Researcher: The target is an EF-hand domain-containing protein from Eurotatoria.

Target sequence: MADLPSDKVDEAKQVFEVFDKKYEGKVDAFYIGDMLRSLGLYATQAECEKRGQTKKIGEKSIKVEEFLPIYSEFYKMPPKNFGTYEDFMEGLKLFDKESNGLMSLAELTQVLVAMAEKLDPQAVEEILRSTNTKDDAEGMFNYDVFVRALLQGPFPNEST

Starting minibinder: PNPFFDDSVSEEEIEFFEEVLSPMTFIIRRRLLVRRSDPEDPGGRILRRAIRKVWRRVRRQNQ

Folding the sequences together gives this model.
Amino acid sequence: MADLPSDKVDEAKQVFEVFDKKYEGKVDAFYIGDMLRSLGLYATQAECEKRGQTKKIGEKSIKVEEFLPIYSEFYKMPPKNFGTYEDFMEGLKLFDKESNGLMSLAELTQVLVAMAEKLDPQAVEEILRSTNTKDDAEGMFNYDVFVRALLQGPFPNEST
Amino acid sequence: PNPFFDDSVSEEEIEFFEEVLSPMTFIIRRRLLVRRSDPEDPGGRILRRAIRKVWRRVRRQNQ
Repeated sequence: MADLPSDKVDEAKQVFEVFDKKYEGKVDAFYIGDMLRSLGLYATQAECEKRGQTKKIGEKSIKVEEFLPIYSEFYKMPPKNFGTYEDFMEGLKLFDKESNGLMSLAELTQVLVAMAEKLDPQAVEEILRSTNTKDDAEGMFNYDVFVRALLQGPFPNEST
Repeated sequence: PNPFFDDSVSEEEIEFFEEVLSPMTFIIRRRLLVRRSDPEDPGGRILRRAIRKVWRRVRRQNQ
């Protein structure tokens, strides 16, 4: 393990143990990206798959001694920004055909499932529910409200 | 018609993926990790603490 501070090693071990739900000393390799993202790292699915992340649960497990080198590789990379309100609004504006602040919920869902980091459909449904995002009778929703709710985060009442 | 479902990928679509979709998906995945955690469980508390640190940086970036 190349030059990780001991507190970062301890933090990574604690997160690894959270994902070791059965206390077997191993975690399904499917969860490598989620562990890295919990530790604040910008871990794309492609980079995780190069380092052993699997596409399905049940294919392979790793021990903490196998996870720590992976964490070290990502830790040494400078993190990217987490996305800004301005970038998200500019990007989703491409789907706002009537320039009225609305876009198709079906199109948002398709883009999130089919492109880039490819969320599973259940993940998309969960995020829409957690942000209280619902389409109207025409299948449209207010994407400014969605982006603001998304960026506010999963910790209600933590405005600062 | 949605131009982002064509077989060809333009430089504008690549920019959209890297500047919008990828960061948005990371935010979504972190939110779901918290939502799926049990706040009464010690492991769930550890996970929430770790992600809360990340989220403070997200909020500062969007000030």

Modeller: All structures and binding effects here are computed, and would need experiments to confirm them.

Researcher: What does Arg31Thr/Arg35Glu/Trp55Phe do to the binder?

Modeller: It is predicted to strengthen binding greatly and becomes the running best. Arg35 sat near the target's Arg129, while Glu35 hydrogen-bonds to its Ser130, plausibly relieving charge repulsion. Thr31 and Phe55 give up hydrogen bonds to the target backbone but still rest against its Pro154, and Phe55 adds its Phe155. No single swap can take the credit.

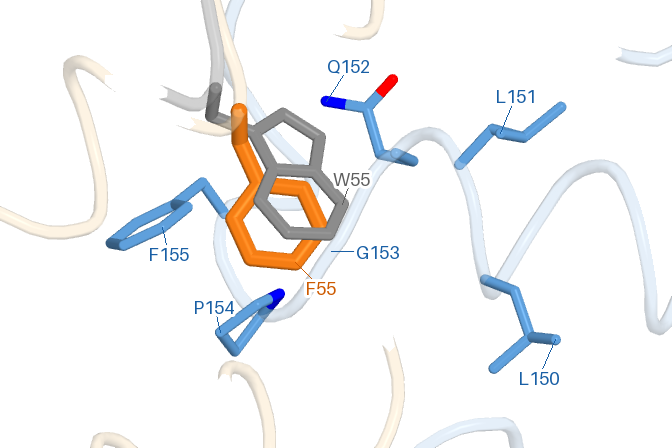
Trp55Phe beside target residues Leu150 to Phe155, with the old side chain gray, the new one orange and the target blue. Here and below, any dashes link polar atoms that lie close in one sampled model; the text goes by what most predictions agree on, which may be fewer bonds.

Researcher: What about Glu12Ser/Ile28Met/Leu47Phe?

Modeller: This mutant is inferior by the score. Position 12 has no lasting contact either way. Met28 keeps the hydrophobic neighbors of Ile28 and adds the target's Phe146, while Phe47 spreads from the target's Phe19 to Val18 and Ser38. The added contacts don't explain the decline.

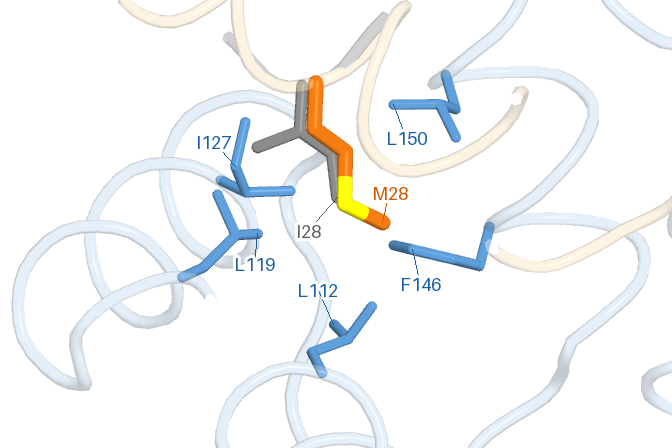
Ile28Met among the target's Leu112, Leu119, Ile127, Phe146 and Leu150.

Researcher: And Arg59Lys, in the binder's second helix?

Modeller: Predicted binding is essentially unchanged, so Arg59 stays. Arginine hydrogen-bonds to the backbone of the target's Gln152 and forms a salt bridge with its Glu158, whereas lysine only grazes the surface. Those polar links seem dispensable.

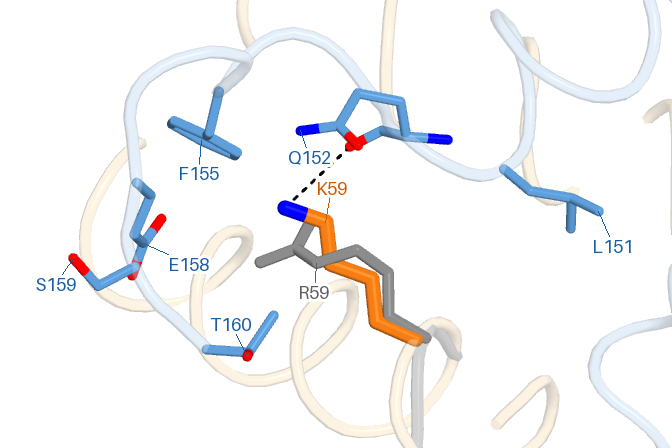
Arg59Lys near the target's Leu151, Gln152 and Glu158.

Researcher: How does Pro23Ala/Arg29Asn/Glu35Tyr compare?

Modeller: It is level by the score and isn't kept. Like proline, Ala23 touches the target's Phe82 and Phe88. Asn29 removes a positive charge beside the target's Arg37 but forfeits hydrogen bonds to the backbone of its Glu117 and Lys118. Tyr35 trades the bond to the target's Ser130 for packing on Pro154. Gains and losses may cancel.

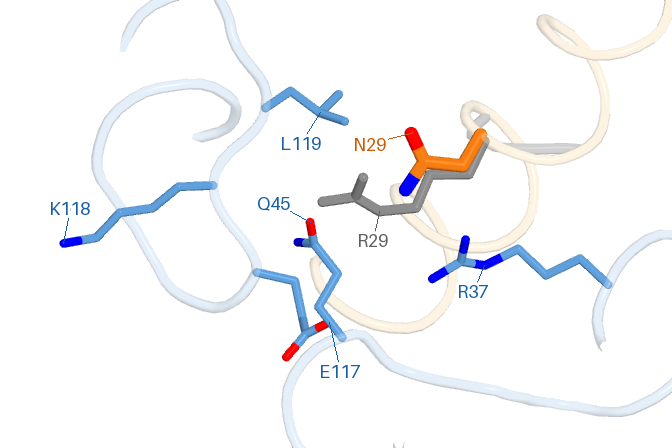
Arg29Asn with the target's Arg37, Glu117 and Lys118.

Researcher: What does Leu47Phe do alone?

Modeller: The swap is computed to be strongly unfavorable. Leucine rests on the target's Phe19, and the ring again reaches Val18 and Ser38 too. I infer that a bulky, rigid group fits poorly here, which may also have hurt the earlier mutant containing it.

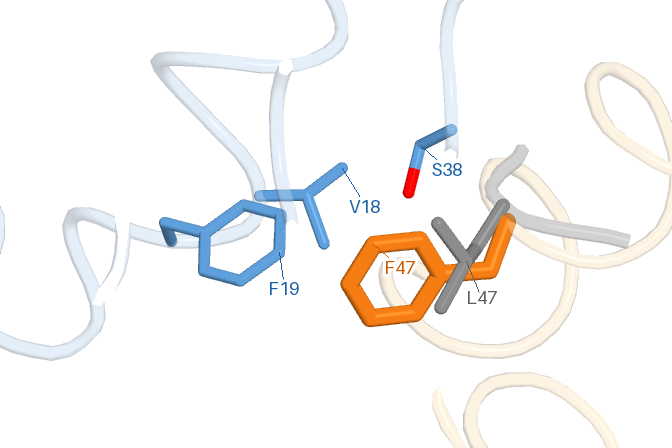
Leu47Phe beside the target's Val18, Phe19 and Ser38.

Researcher: What happens with Arg52Met/Phe55His?

Modeller: The pair is predicted to bind worse. Met52 still touches the target's Phe155 but has no charge to pair with its Glu158. The more polar His55 bonds to the backbone of the target's Gln152, yet leaves Gly153 and Pro154, and the binder's Arg59 loses its own bond to Gln152. Either swap could be responsible.

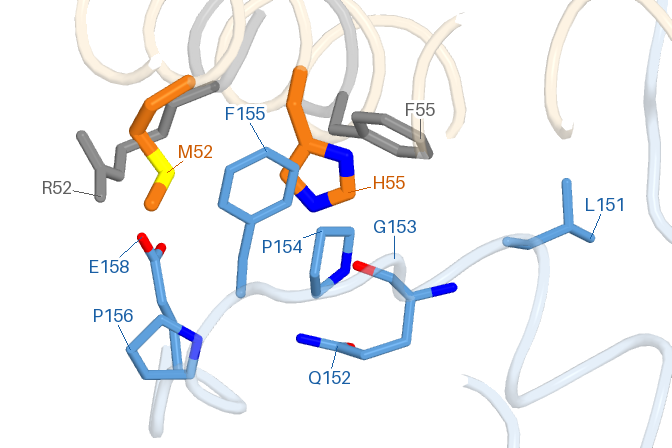
Arg52Met/Phe55His near the target's Gln152, Pro154, Phe155 and Glu158.

Researcher: And Pro23Gln, in the binder's first helix?

Modeller: It is superior by the score and joins the running best. Proline lay against the target's Phe82 and Phe88; glutamine keeps Phe88 and reaches Tyr42 and Gly83. A longer polar side chain may suit these target loops. The binder's Phe4 also gains packing around the target's Met115, while its Phe16 loses some elsewhere, so the cause may not be purely local.

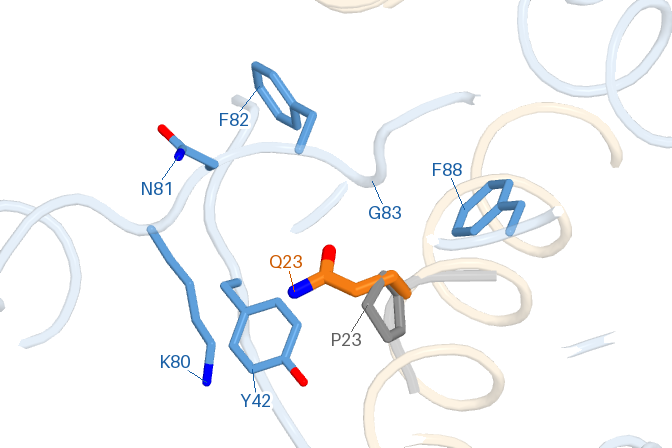
Pro23Gln among the target's Tyr42, Phe82, Gly83 and Phe88.

Researcher: How does Phe16Met/Leu47Phe/Ala50Gln fare?

Modeller: These swaps are predicted to weaken binding. Met16 shifts from the target's Asp87 toward Gly91, and Gln50, like alanine, only brushes the target. Phe47 again extends to the target's Val18 and Ser38, and its result alone makes it the likeliest cause.

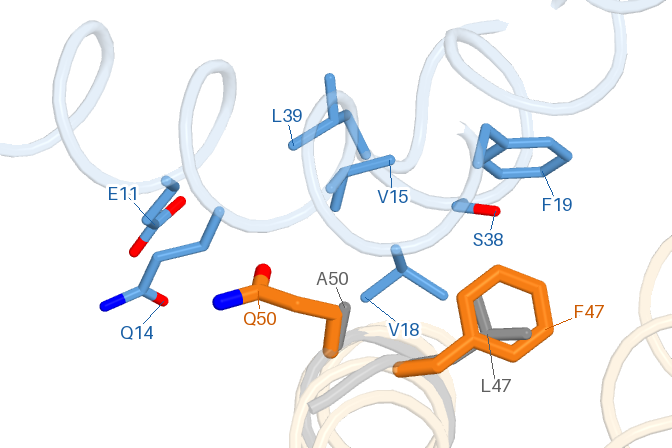
Leu47Phe/Ala50Gln near the target's Gln14, Val18, Phe19 and Ser38.

Researcher: What about Phe16Arg?

Modeller: It is computed to be neutral, so Phe16 remains. The ring lay along the target's acidic Asp87 and Glu90, and arginine forms a salt bridge with Asp87. The charges match, but packing lost at binder positions 20, 21 and 47 may offset that.

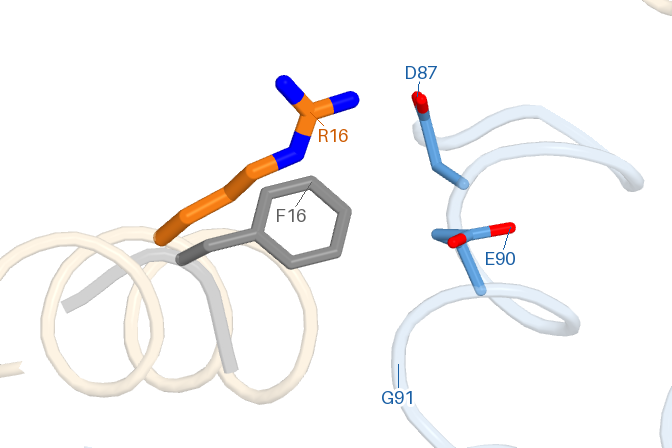
Phe16Arg beside the target's Asp87, Glu90 and Gly91.

Researcher: And Glu18Tyr?

Modeller: The score hardly moves, and Glu18 stays. Glutamate already touches the target's Met115, and tyrosine adds only the neighboring Ala116, apparently too little to matter.

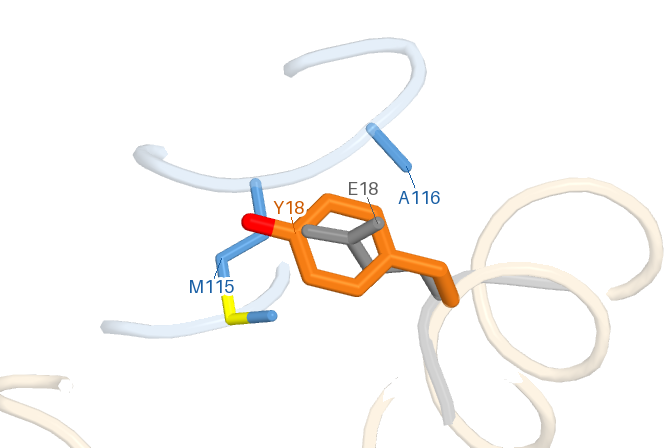
Glu18Tyr with the target's Met115 and Ala116.

Researcher: What does Phe55Leu do?

Modeller: It is predicted to bind about equally well and isn't carried forward. Leucine keeps the target's Phe155 while letting go of Gly153 and Pro154. That suggests a hydrophobic side chain suffices here without being aromatic.

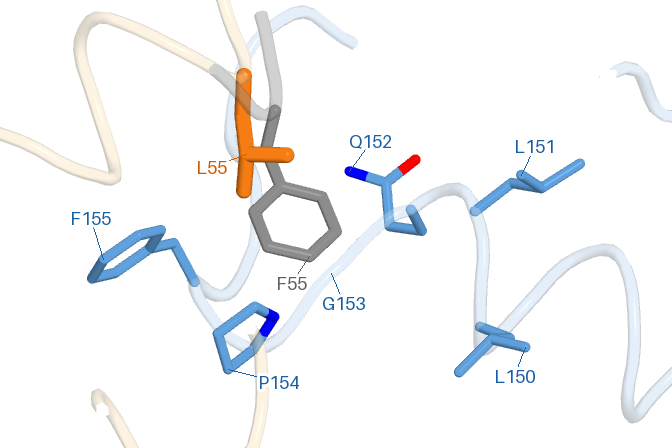
Phe55Leu near the target's Gly153, Pro154 and Phe155.

Researcher: How about Val20Arg/Arg36Pro?

Modeller: Together they are computed to be unfavorable. Arg20 stays against the target's Asp87 and Phe88 without forming a salt bridge, and loses valine's contact with Gly91. Pro36 removes the salt bridge to the target's Glu126 and, lacking a backbone NH, may disturb the binder's first helix. Their effects can't be separated.

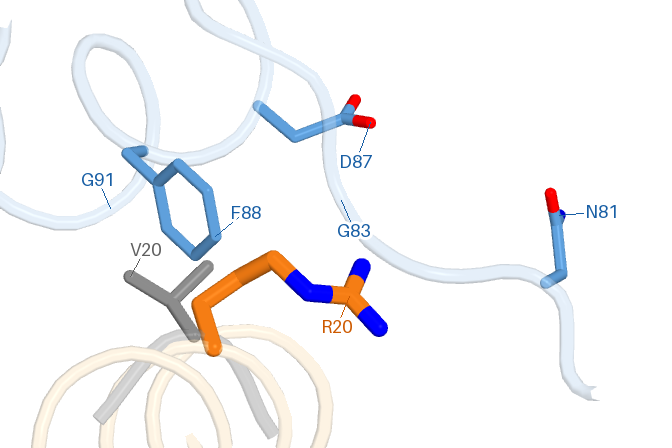
Val20Arg beside the target's Asp87, Phe88 and Gly91.

Researcher: What comes of Phe17Trp/Ile28Met/Gln61Glu?

Modeller: The mutant is far inferior by the score, and its placement is too uncertain to read new contacts. In the running best, Phe17 sits among the target's Leu94, Phe95, Val111 and Met115, Ile28 fills another hydrophobic patch, and Gln61 bonds to the backbone of the target's Phe82 and Gly83. Tryptophan might be too large, and glutamate cannot donate hydrogen bonds as glutamine does, but both are conjectures.

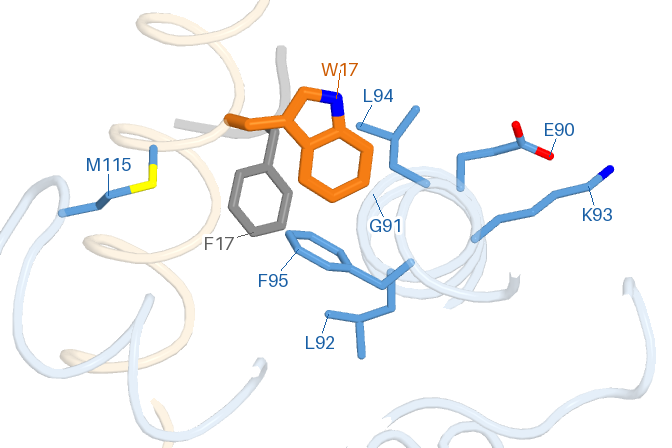
Phe17Trp laid onto the earlier design's pose, near the target's Leu94, Phe95 and Met115.

Researcher: And Glu19Tyr/Met24Leu?

Modeller: Predicted binding holds steady, and neither swap is kept. Tyr19 gives up a salt bridge to the target's Lys80 for glancing contacts. Leu24 retains the target's Phe88 but no longer reaches Leu92 or Leu150. A shorter hydrophobic residue seems tolerable there.

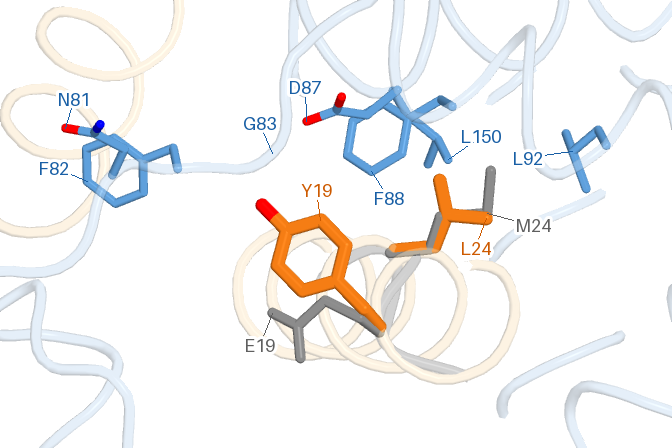
Glu19Tyr/Met24Leu near the target's Phe82, Phe88, Leu92 and Leu150.

Researcher: What is the effect of Ile27Thr/Arg48Trp?

Modeller: It is predicted to weaken binding. Ile27 spans the target's Phe88 and Leu150, while the smaller, more polar threonine holds only Leu150. Trp48 leans on the target's Phe155, which arginine merely skimmed. Lost hydrophobic packing at position 27 is a plausible cause, though it isn't isolated.

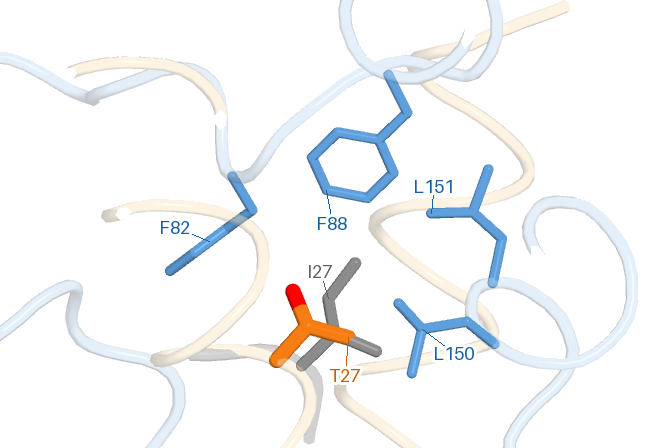
Ile27Thr with the target's Phe88 and Leu150.

Researcher: How does Arg30Leu/Lys53Arg compare?

Modeller: This pair is computed to be favorable and becomes the running best. Leu30 still lies against the target's Arg37, though arginine's hydrogen bonds to the backbone of Arg37 and Leu41 disappear. Arg53 loses lysine's salt bridge to the target's Glu11. Removing a positive charge beside Arg37 may help, as may new contacts from the binder's Gln23 and Phe26 to the target's Phe82, but neither swap appears alone.

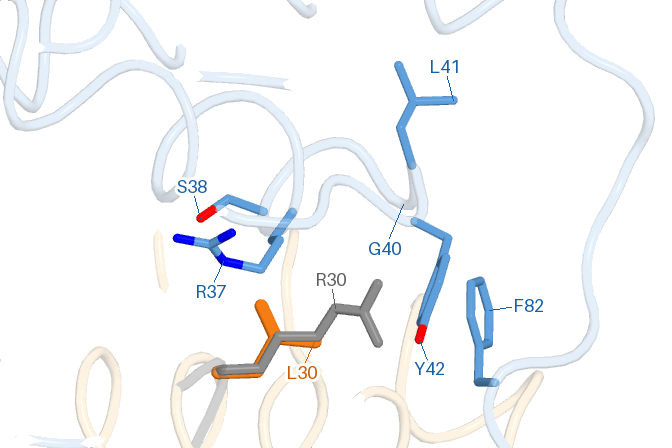
Arg30Leu beside the target's Arg37, Leu41 and Phe82.

Researcher: What about Asn2Ser/Gln23Arg/Glu35Leu?

Modeller: It ties by the score, leaving the running best as it is. Position 2 has little contact either way. Arg23 preserves glutamine's packing and still hydrogen-bonds to the target's Tyr42 and Asn81. Leu35 drops the bond to the target's Ser130, so, as with tyrosine, that bond looks optional.

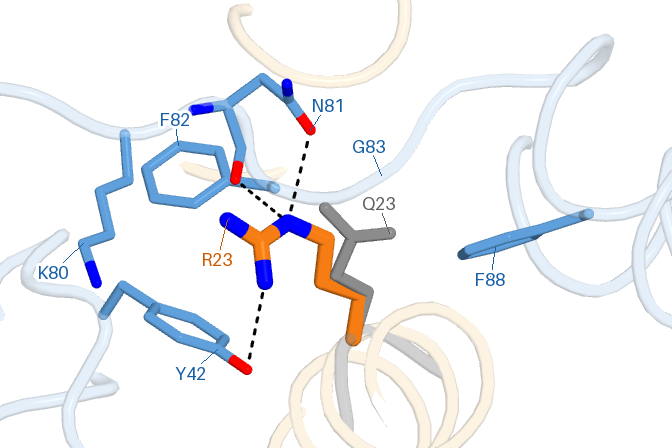
Gln23Arg among the target's Tyr42, Asn81, Phe82 and Phe88.

Researcher: And Met24Arg/Ile28Leu/Ile51Val?

Modeller: That mutant is predicted to bind much worse. Arg24 leaves the target's Leu92 and Leu150 for a salt bridge with Asp87, and the binder's Val20 loses packing nearby. Leu28 keeps the same neighbors, and Val51 keeps the target's Ser38 while adding Phe155. Putting a charge at a hydrophobic position is my main suspect, though the other swaps may contribute.

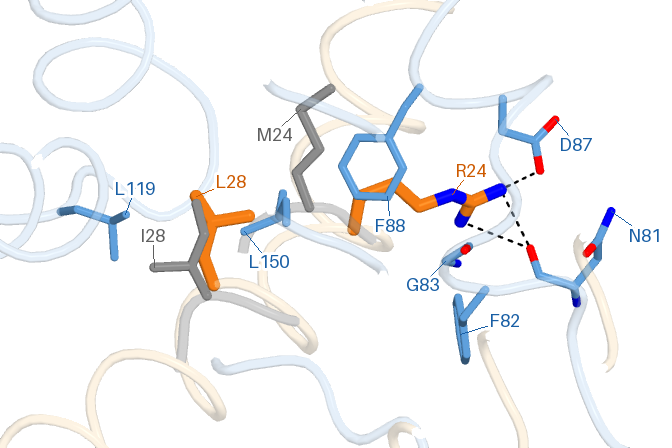
Met24Arg/Ile28Leu near the target's Asp87, Phe88, Leu119 and Leu150.

Researcher: How does Glu18Tyr/Ile27Phe/Phe55Ser fare?

Modeller: The combination is inferior by the score. Tyr18 again adds the target's Ala116, which was neutral earlier. Phe27 reaches the target's Phe82 and Leu151 but may crowd the site, since the binder's Gln23 loses contact with Phe82. Ser55, like histidine, trades packing on the target's Gly153 and Pro154 for a backbone bond to Gln152. Either Phe27 or Ser55 could explain it.

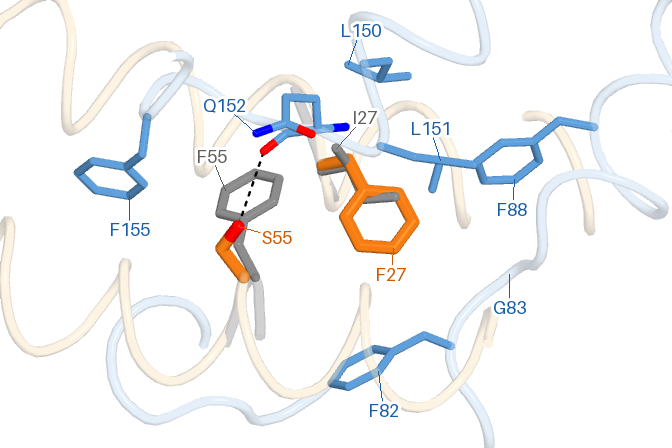
Ile27Phe/Phe55Ser near the target's Phe82, Phe88, Gln152 and Phe155.

Researcher: Which design is best overall?

Modeller: The one carrying Pro23Gln/Arg30Leu/Arg31Thr/Arg35Glu/Lys53Arg/Trp55Phe. It is predicted to bind far better than the start, with a confidently modelled interface.

Final sequence: PNPFFDDSVSEEEIEFFEEVLSQMTFIIRLTLLVERSDPEDPGGRILRRAIRRVFRRVRRQNQ

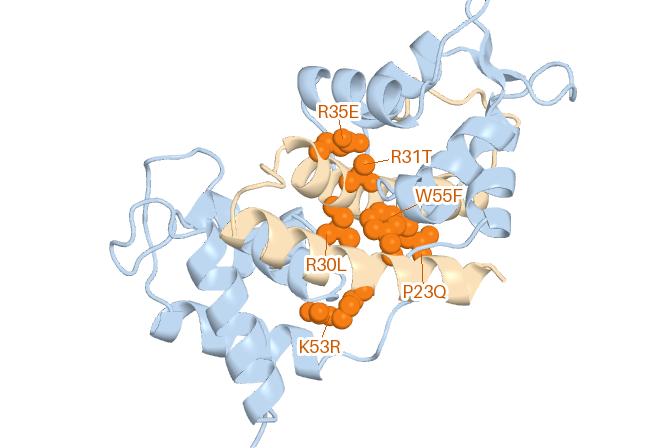
The whole final complex, with the target pale blue, the binder pale orange and side chains that differ from the start as orange spheres.

Researcher: What does this target want from a binder?

Modeller: The predictions favor a hydrophobic face on the binder's first helix. Phe17 and Leu21 meet the target around Val111 and Met115, Val20, Met24 and Ile27 cover its Phe88, and Ile28 sits among its Leu112, Leu119 and Ile127. On the second helix, they favor leucine at 47 against the target's Phe19, and phenylalanine or leucine at 55 against its Phe155.

Position 23 suits a long polar side chain, glutamine or perhaps arginine, reaching the target's Tyr42. Less positive charge near the target's Arg37 and Arg129 also looks helpful, with Leu30, Thr31 and Glu35 all arriving in combinations. The salt bridges from the binder's Arg36 and Arg52 are prudent to keep, while that from Arg59 seems optional.

The clearest thing to avoid is phenylalanine at 47. Combined swaps also caution against arginine at 20 or 24, polar residues at 27 or 55, larger side chains at 17 or 27, methionine at 28 and proline at 36. In these predictions, an extra contact or salt bridge is no guarantee of better binding, especially when it displaces hydrophobic packing.